The starting design is a 93-residue minibinder that lays its first helix across a mostly helical face of its target, a DUF86 domain-containing protein from Skermanella.

Target sequence: MSPSDRLALGHIRDACGLIESFVGTLDATGFENDRRSISAVAYQMIIVGEATKRLSMVFRDQHGGINWRSIAGTLDVLVHDFQNLDVIILWRAATRHVPALGSAVAGMLEPVMPAAT

Starting design: SIPNEINFMFLYLFLLSELKKRGFNGIKVELINLGNDKFELIFRYKGKTEYVTVDASKIKDIDAAHKRVREIVEGNSEEEAAKKLIEFFESFN

Predicted complex (target, then binder):
Amino acid sequence: MSPSDRLALGHIRDACGLIESFVGTLDATGFENDRRSISAVAYQMIIVGEATKRLSMVFRDQHGGINWRSIAGTLDVLVHDFQNLDVIILWRAATRHVPALGSAVAGMLEPVMPAAT
Amino acid sequence: SIPNEINFMFLYLFLLSELKKRGFNGIKVELINLGNDKFELIFRYKGKTEYVTVDASKIKDIDAAHKRVREIVEGNSEEEAAKKLIEFFESFN
């Protein structure tokens, strides 16, 4: 894994973590009525999409089970026009898709633990 | 598998975004994760409810699936788009 791929994965992981934090304990109704959280989550979705685009072809081939192009393309479509953003779609992404992606990326960044000395 | 589930979940999110972009507010689609790469899509349109079971492991080209979803949504009326989306996802059962 190149240093640039590790950096991009770090940005994805960190943005996913921020999204989870901004959602916090809000339910769907609470999120819909919290313009700060909506804006913060949407901005971090942009970061996830842009960082995904920076992953090298070598990295994508090594982790080709996940379709990184489709993830980036989907996030682009979702956040393309914030003023017409469907808050329910954003909520589903933030509570279902982001934790799944963030967990997968965190697993790719975890070093193999050295054998017990 | 985690990759298959992530790929399909993002395809579903893409579907919702395309429906919204086209203004197809009369189509509602819910997703239930059944485990083992299996999902249920629940389409509600024109007073109908249709249940589609999808095996995400049978989607061999997820990029083609995104393209097909967009083609269906952009190229059809609301009711025809719902019917063609159901047909498309049923092909992965």

At the centre, the binder's F10 sits among the target's I71, T74, L75, H97 and L101, with binder L13 alongside. At one end of the helix, N7 hydrogen-bonds to the backbone of a target loop; toward the other, Y12, L16 and K20 meet the target's D86, I89 and R92. The second helix adds contacts with target N67, R69 and S70. All structures and outcomes here come from computational prediction, and none from an assay.

## Mutant 1: D63E

With D63E, in the binder's second helix, predicted affinity increases. The aspartate hydrogen-bonds to the target's N67 and S70 and forms a salt bridge with R69. Glutamate gives up the S70 bond but keeps the other interactions and also rests against N67 and R69. Its extra methylene probably allows a closer fit while preserving the charge. This mutant becomes the current lead.

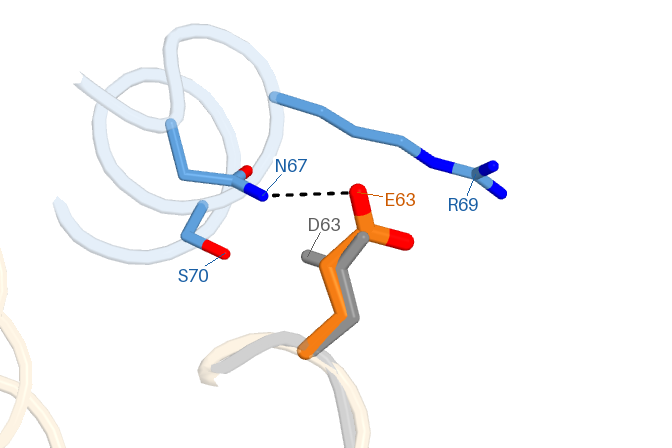
D63E beside target N67, R69 and S70, with the old side chain in gray, the new one in orange and the target's residues in blue. Throughout, dashed lines are the polar contacts of just the one model drawn; only those that persist from model to model count as bonds in the text.

## Mutant 2: F14Y

F14Y, in the first helix, leaves predicted affinity about the same. Either ring lies against the target's T74 and V77, and the added hydroxyl finds no new partner there. The current lead keeps phenylalanine.

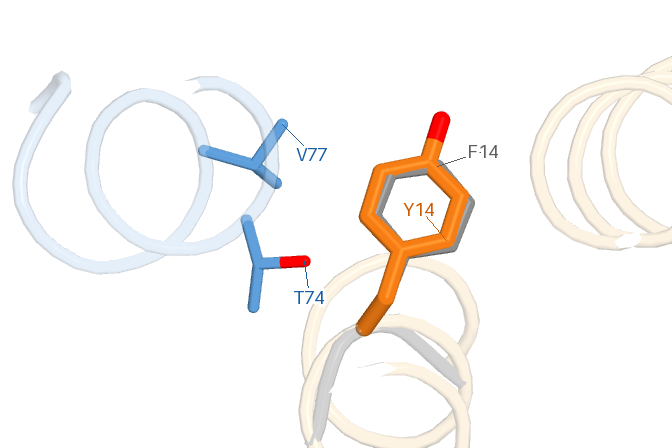
F14Y with target T74 and V77.

## Mutant 3: L13V and R70L

Combining L13V in the first helix with R70L in the second is expected to give a far weaker binder. In the current lead, L13 touches the target's T74, I89, A93 and H97, while binder R70 only grazes target V77. The mutant cannot be placed reliably on the target. Valine is shorter than leucine and less suited to a helix, so it may leave that patch unfilled, but the two effects cannot be separated. Neither replacement is kept.

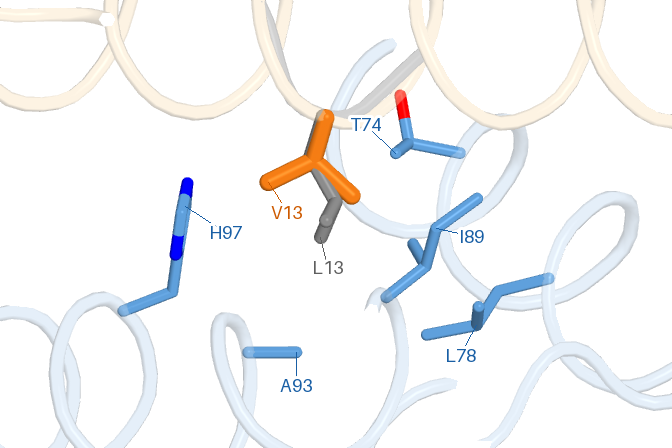
L13V laid onto the current lead's pose, with target T74, L78, I89, A93 and H97.

## Mutant 4: E30N

E30N, on the binder's first strand, is predicted to diminish binding sharply. E30 has no consistent partner on the target in the current lead, yet the mutant's binding mode becomes uncertain, so these contacts do not explain the result. Losing a negative charge in the neighbourhood of target R92 is one possible cause. Glutamate stays.

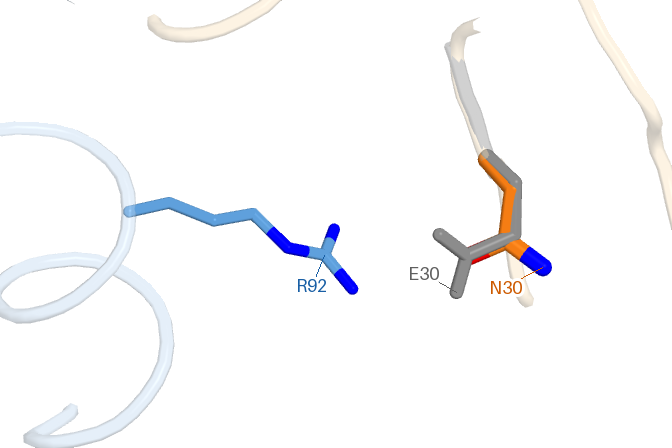
E30N superimposed on the current lead's pose, near target R92.

## Mutant 5: E63Q

The E63Q mutant is much less likely to bind, by the model. Binder E63 hydrogen-bonds to target N67 and pairs with the positive charge of R69; with glutamine, no dependable complex emerges. Glutamine has nearly the same size and can still form hydrogen bonds, but it is neutral. Since both aspartate and glutamate support an interface, charge appears to matter more than length here. E63 is retained.

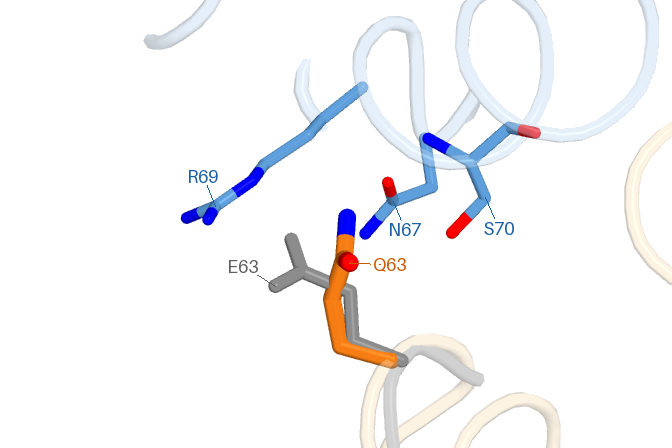
E63Q laid onto the current lead's pose, with target N67, R69 and S70.

## Mutant 6: F10L

After F10L, predicted affinity decreases steeply. The phenylalanine ring occupies a largely nonpolar site formed by the target's I71, T74, L75, H97 and L101, and the model finds no convincing placement for the mutant. Leucine is also hydrophobic, which suggests that the site needs the volume and flat face of the ring. The current lead keeps F10.

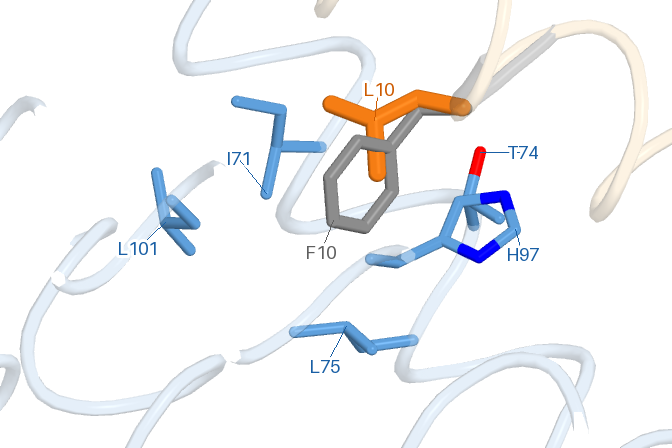
F10L superimposed on the current lead's pose, among target I71, T74, L75, H97 and L101.

## Mutant 7: I6V

I6V, early in the first helix, is expected to make a weaker binder. Valine still meets target A100, as isoleucine does, but farther along the helix binder S17 loses its contact with target V77. Trimming one carbon may loosen the local fit and alter how the helix lies. The replacement is dropped.

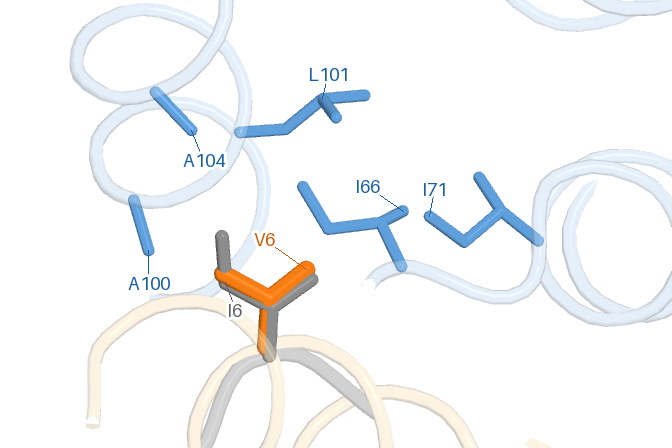
I6V with target I66, I71, A100, L101 and A104.

## Mutant 8: Y12M

Y12M is predicted to diminish binding greatly. From the first helix, tyrosine hydrogen-bonds to the target's R92, whereas the mutant has no well-defined position on the target. Methionine lacks both the hydroxyl and the rigid ring that presents it, and either loss could be responsible. Tyrosine remains.

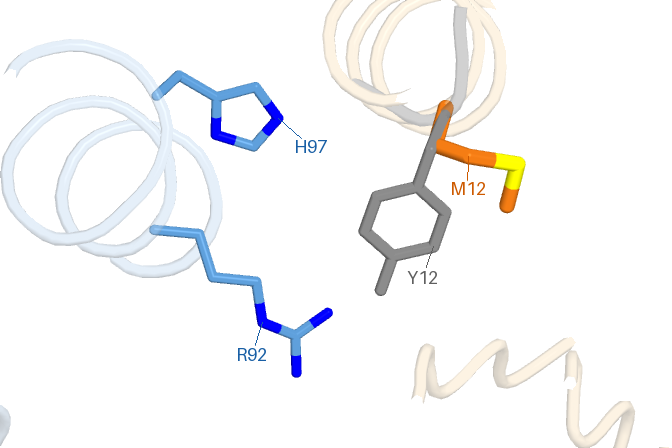
Y12M laid onto the current lead's pose, with target R92 and H97.

## Mutant 9: N7Y

With N7Y, the design is far less likely to bind, by the model. Binder N7 hydrogen-bonds to the backbone of target G65 and N67 while lying against I66. A compact amide suits such a close approach to a loop, and tyrosine is probably too bulky to reproduce it, although the mutant's complex is too uncertain to show this. N7 is kept.

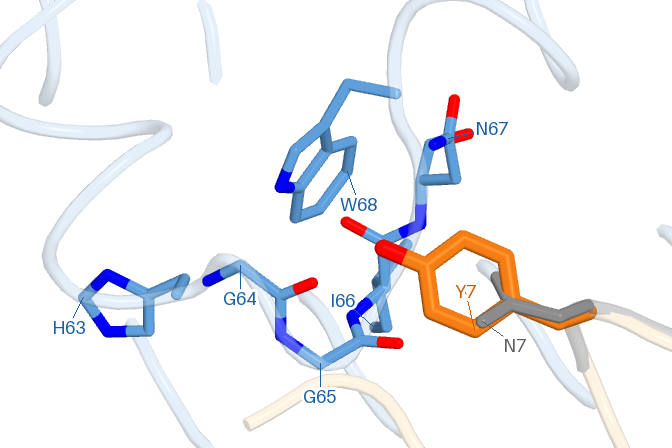
N7Y superimposed on the current lead's pose, beside target residues H63 through W68.

## Mutant 10: N7D and E30P

When N7D and E30P are made together, predicted affinity decreases by a wide margin. No trustworthy binding mode remains. Aspartate resembles asparagine in shape, but its side chain cannot donate a hydrogen bond to the target backbone at G65 or N67. Proline removes the charge of binder E30, which has no regular target contact, and may distort the first strand. Either could account for the loss, and neither is carried forward.

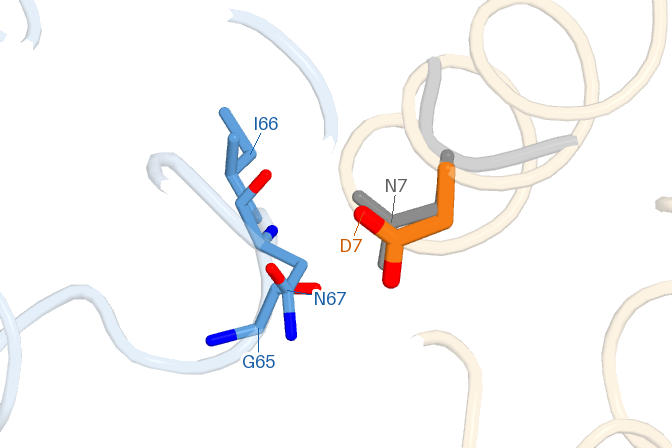
N7D laid onto the current lead's pose, with target G65, I66 and N67.

## Mutant 11: V29I

The V29I mutant is expected to bind about as well as the current lead. Both side chains, on the first strand, make only marginal contact with target R92, so the added carbon seems to have little to engage. Valine stays.

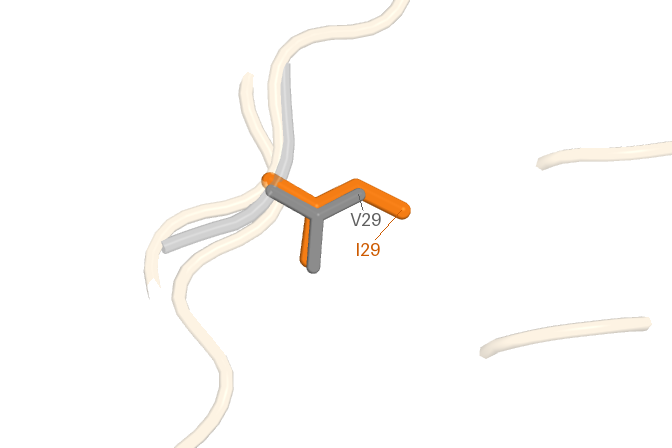
V29I, with no target residue close enough to be drawn.

## Mutant 12: L16V and E63K

L16V together with E63K yields what is predicted to be a much weaker binder. In the current lead, L16 leans on target I89, and E63 engages target N67 and R69; the mutant cannot be positioned with confidence. Lysine would put a positive charge beside R69, and repulsion would fit the earlier result with glutamine. The shorter valine may also contribute by withdrawing from I89. Both replacements are discarded.

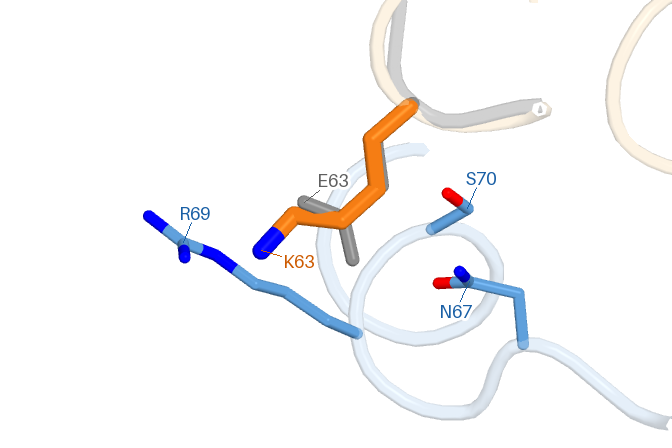
E63K superimposed on the current lead's pose, with target N67, R69 and S70.

## Mutant 13: L31E

L31E, on the first strand, is predicted to boost binding greatly. Leucine and glutamate alike only skim the target's R96, while elsewhere binder M9 gains a contact with target A100. These modest differences do not account for so large an effect. A plausible inference is that a carboxylate suits the surroundings of target R92, R96 and H97 better than a hydrocarbon does. This mutant becomes the current lead, carrying D63E and L31E.

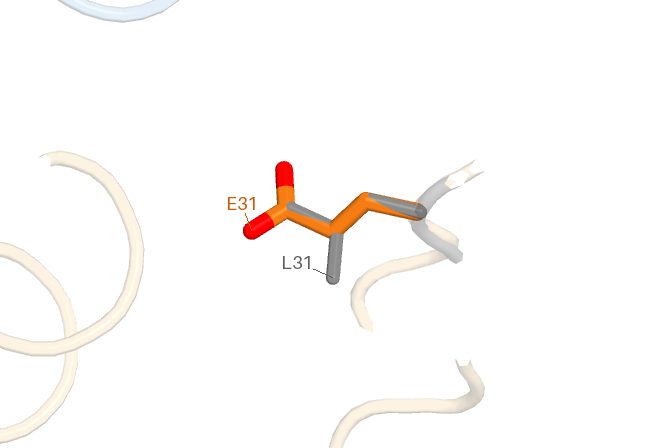
L31E, with no target residue near enough to appear.

## Mutant 14: L16M and Y51R

With L16M in the first helix and Y51R on the third strand, predicted affinity increases. Methionine keeps leucine's contact with target I89, and neither residue at binder position 51 meets the target consistently. Elsewhere, binder E31 gains a hydrogen bond to target H97, while the backbone of binder M9 loses its bond to that histidine and binder I6 parts from target A100. The interface seems to settle differently, but neither replacement can be credited alone. Both enter the current lead.

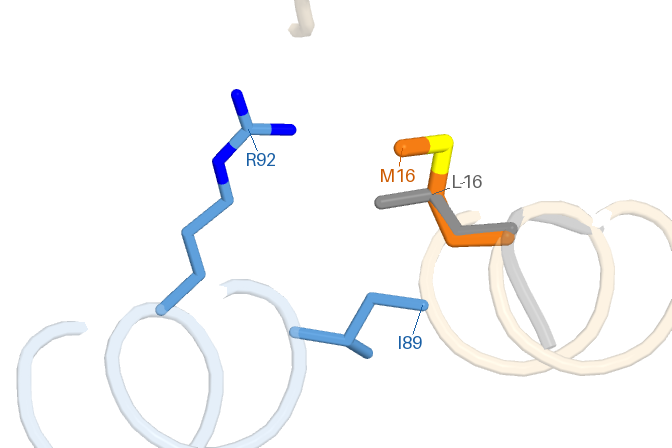
L16M with target I89 and R92.

## Mutant 15: R44S

R44S makes no appreciable difference to predicted binding. On the binder's second strand, neither arginine nor serine holds a lasting contact with the target, which probably explains why the change in size and charge is tolerated. The current lead is unchanged.

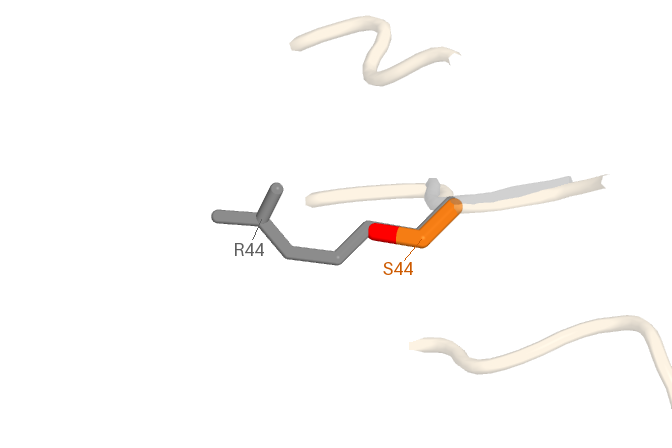
R44S, with no target residue within drawing distance.

## Mutant 16: E31Q

The E31Q mutant is less likely to bind, by the model. Glutamate hydrogen-bonds to target H97, whereas glutamine merely brushes R96. The binder's I6 and L13 regain contact with target A100 and I89, respectively, and the backbone of binder M9 bonds to H97 again. In exchange, binder M9 loses target A100, binder F10 loses target L101, and binder Y12 no longer hydrogen-bonds to target R92. Glutamate now outperforms both leucine and glutamine, which points to its negative charge as the useful feature. E31 is retained.

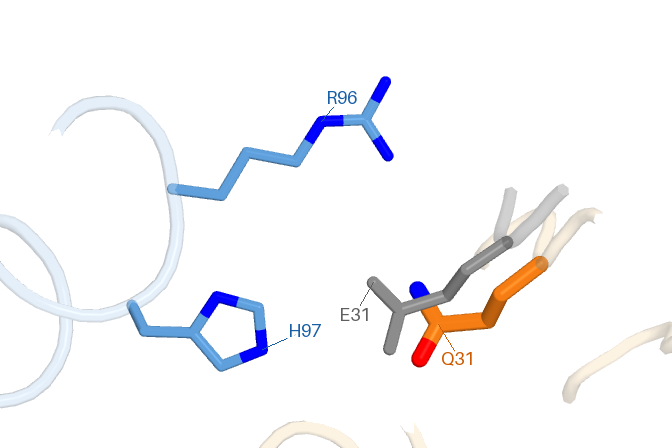
E31Q with target R96 and H97.

## Mutant 17: M9V

With M9V, in the first helix, predicted affinity decreases. Methionine spans the target's H97 and A100, but valine reaches only H97. Binder K20 gains a salt bridge with target D86, evidently without making up the difference. The position seems to favor a long, flexible side chain over a short, branched one, and methionine stays.

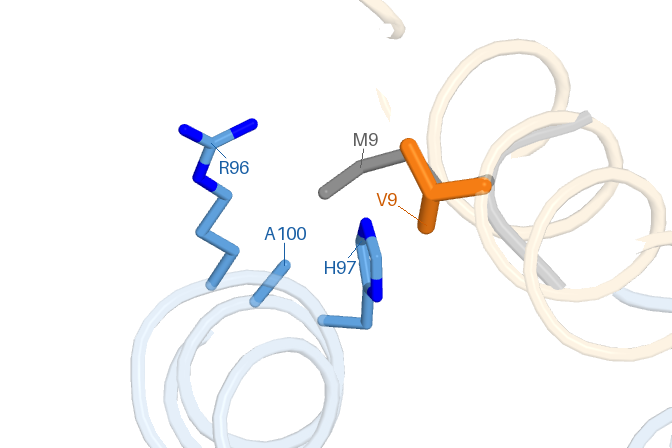
M9V with target R96, H97 and A100.

## The final design

The best design is mutant 14, which carries D63E, L31E, L16M and Y51R. It is expected to be a far stronger binder than the starting design, and its interface is modelled with confidence.

Final design: SIPNEINFMFLYLFLMSELKKRGFNGIKVEEINLGNDKFELIFRYKGKTERVTVDASKIKDIEAAHKRVREIVEGNSEEEAAKKLIEFFESFN

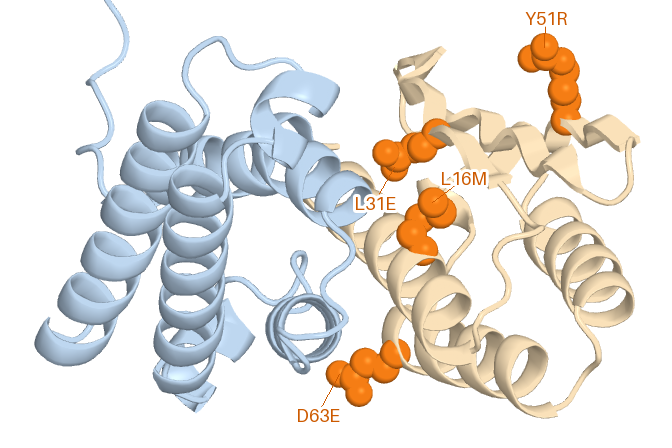
The whole final complex, with the target in pale blue, the binder in pale orange and the side chains that differ from the start as orange spheres.

Against this target, the predictions favor a binder helix with ample hydrophobic side chains. F10 supplies an aromatic ring for the site around target I71, L75 and L101. Around it, binder I6 meets target I66 and L101, M9 meets target H97 and A100, L13 meets target A93 and H97, and M16 meets target I89. Polar groups flank this core: a small amide at binder position 7 for the backbone of target G65 and N67, and a tyrosine at position 12 for target R92.

The predictions also favor acidic residues facing the target's arginines and histidine. In the final complex, binder E63 pairs with target R69, E31 hydrogen-bonds to target H97, and E30 forms a salt bridge with target R92, which may help explain its earlier sensitivity. Binder positions 14, 29 and 44 tolerate the replacements tried, without gain. The changes to avoid, by the model, are neutralizing those glutamates, shrinking the side chains at positions 6, 9 or 10, putting a bulky ring at position 7, and giving up the tyrosine at position 12.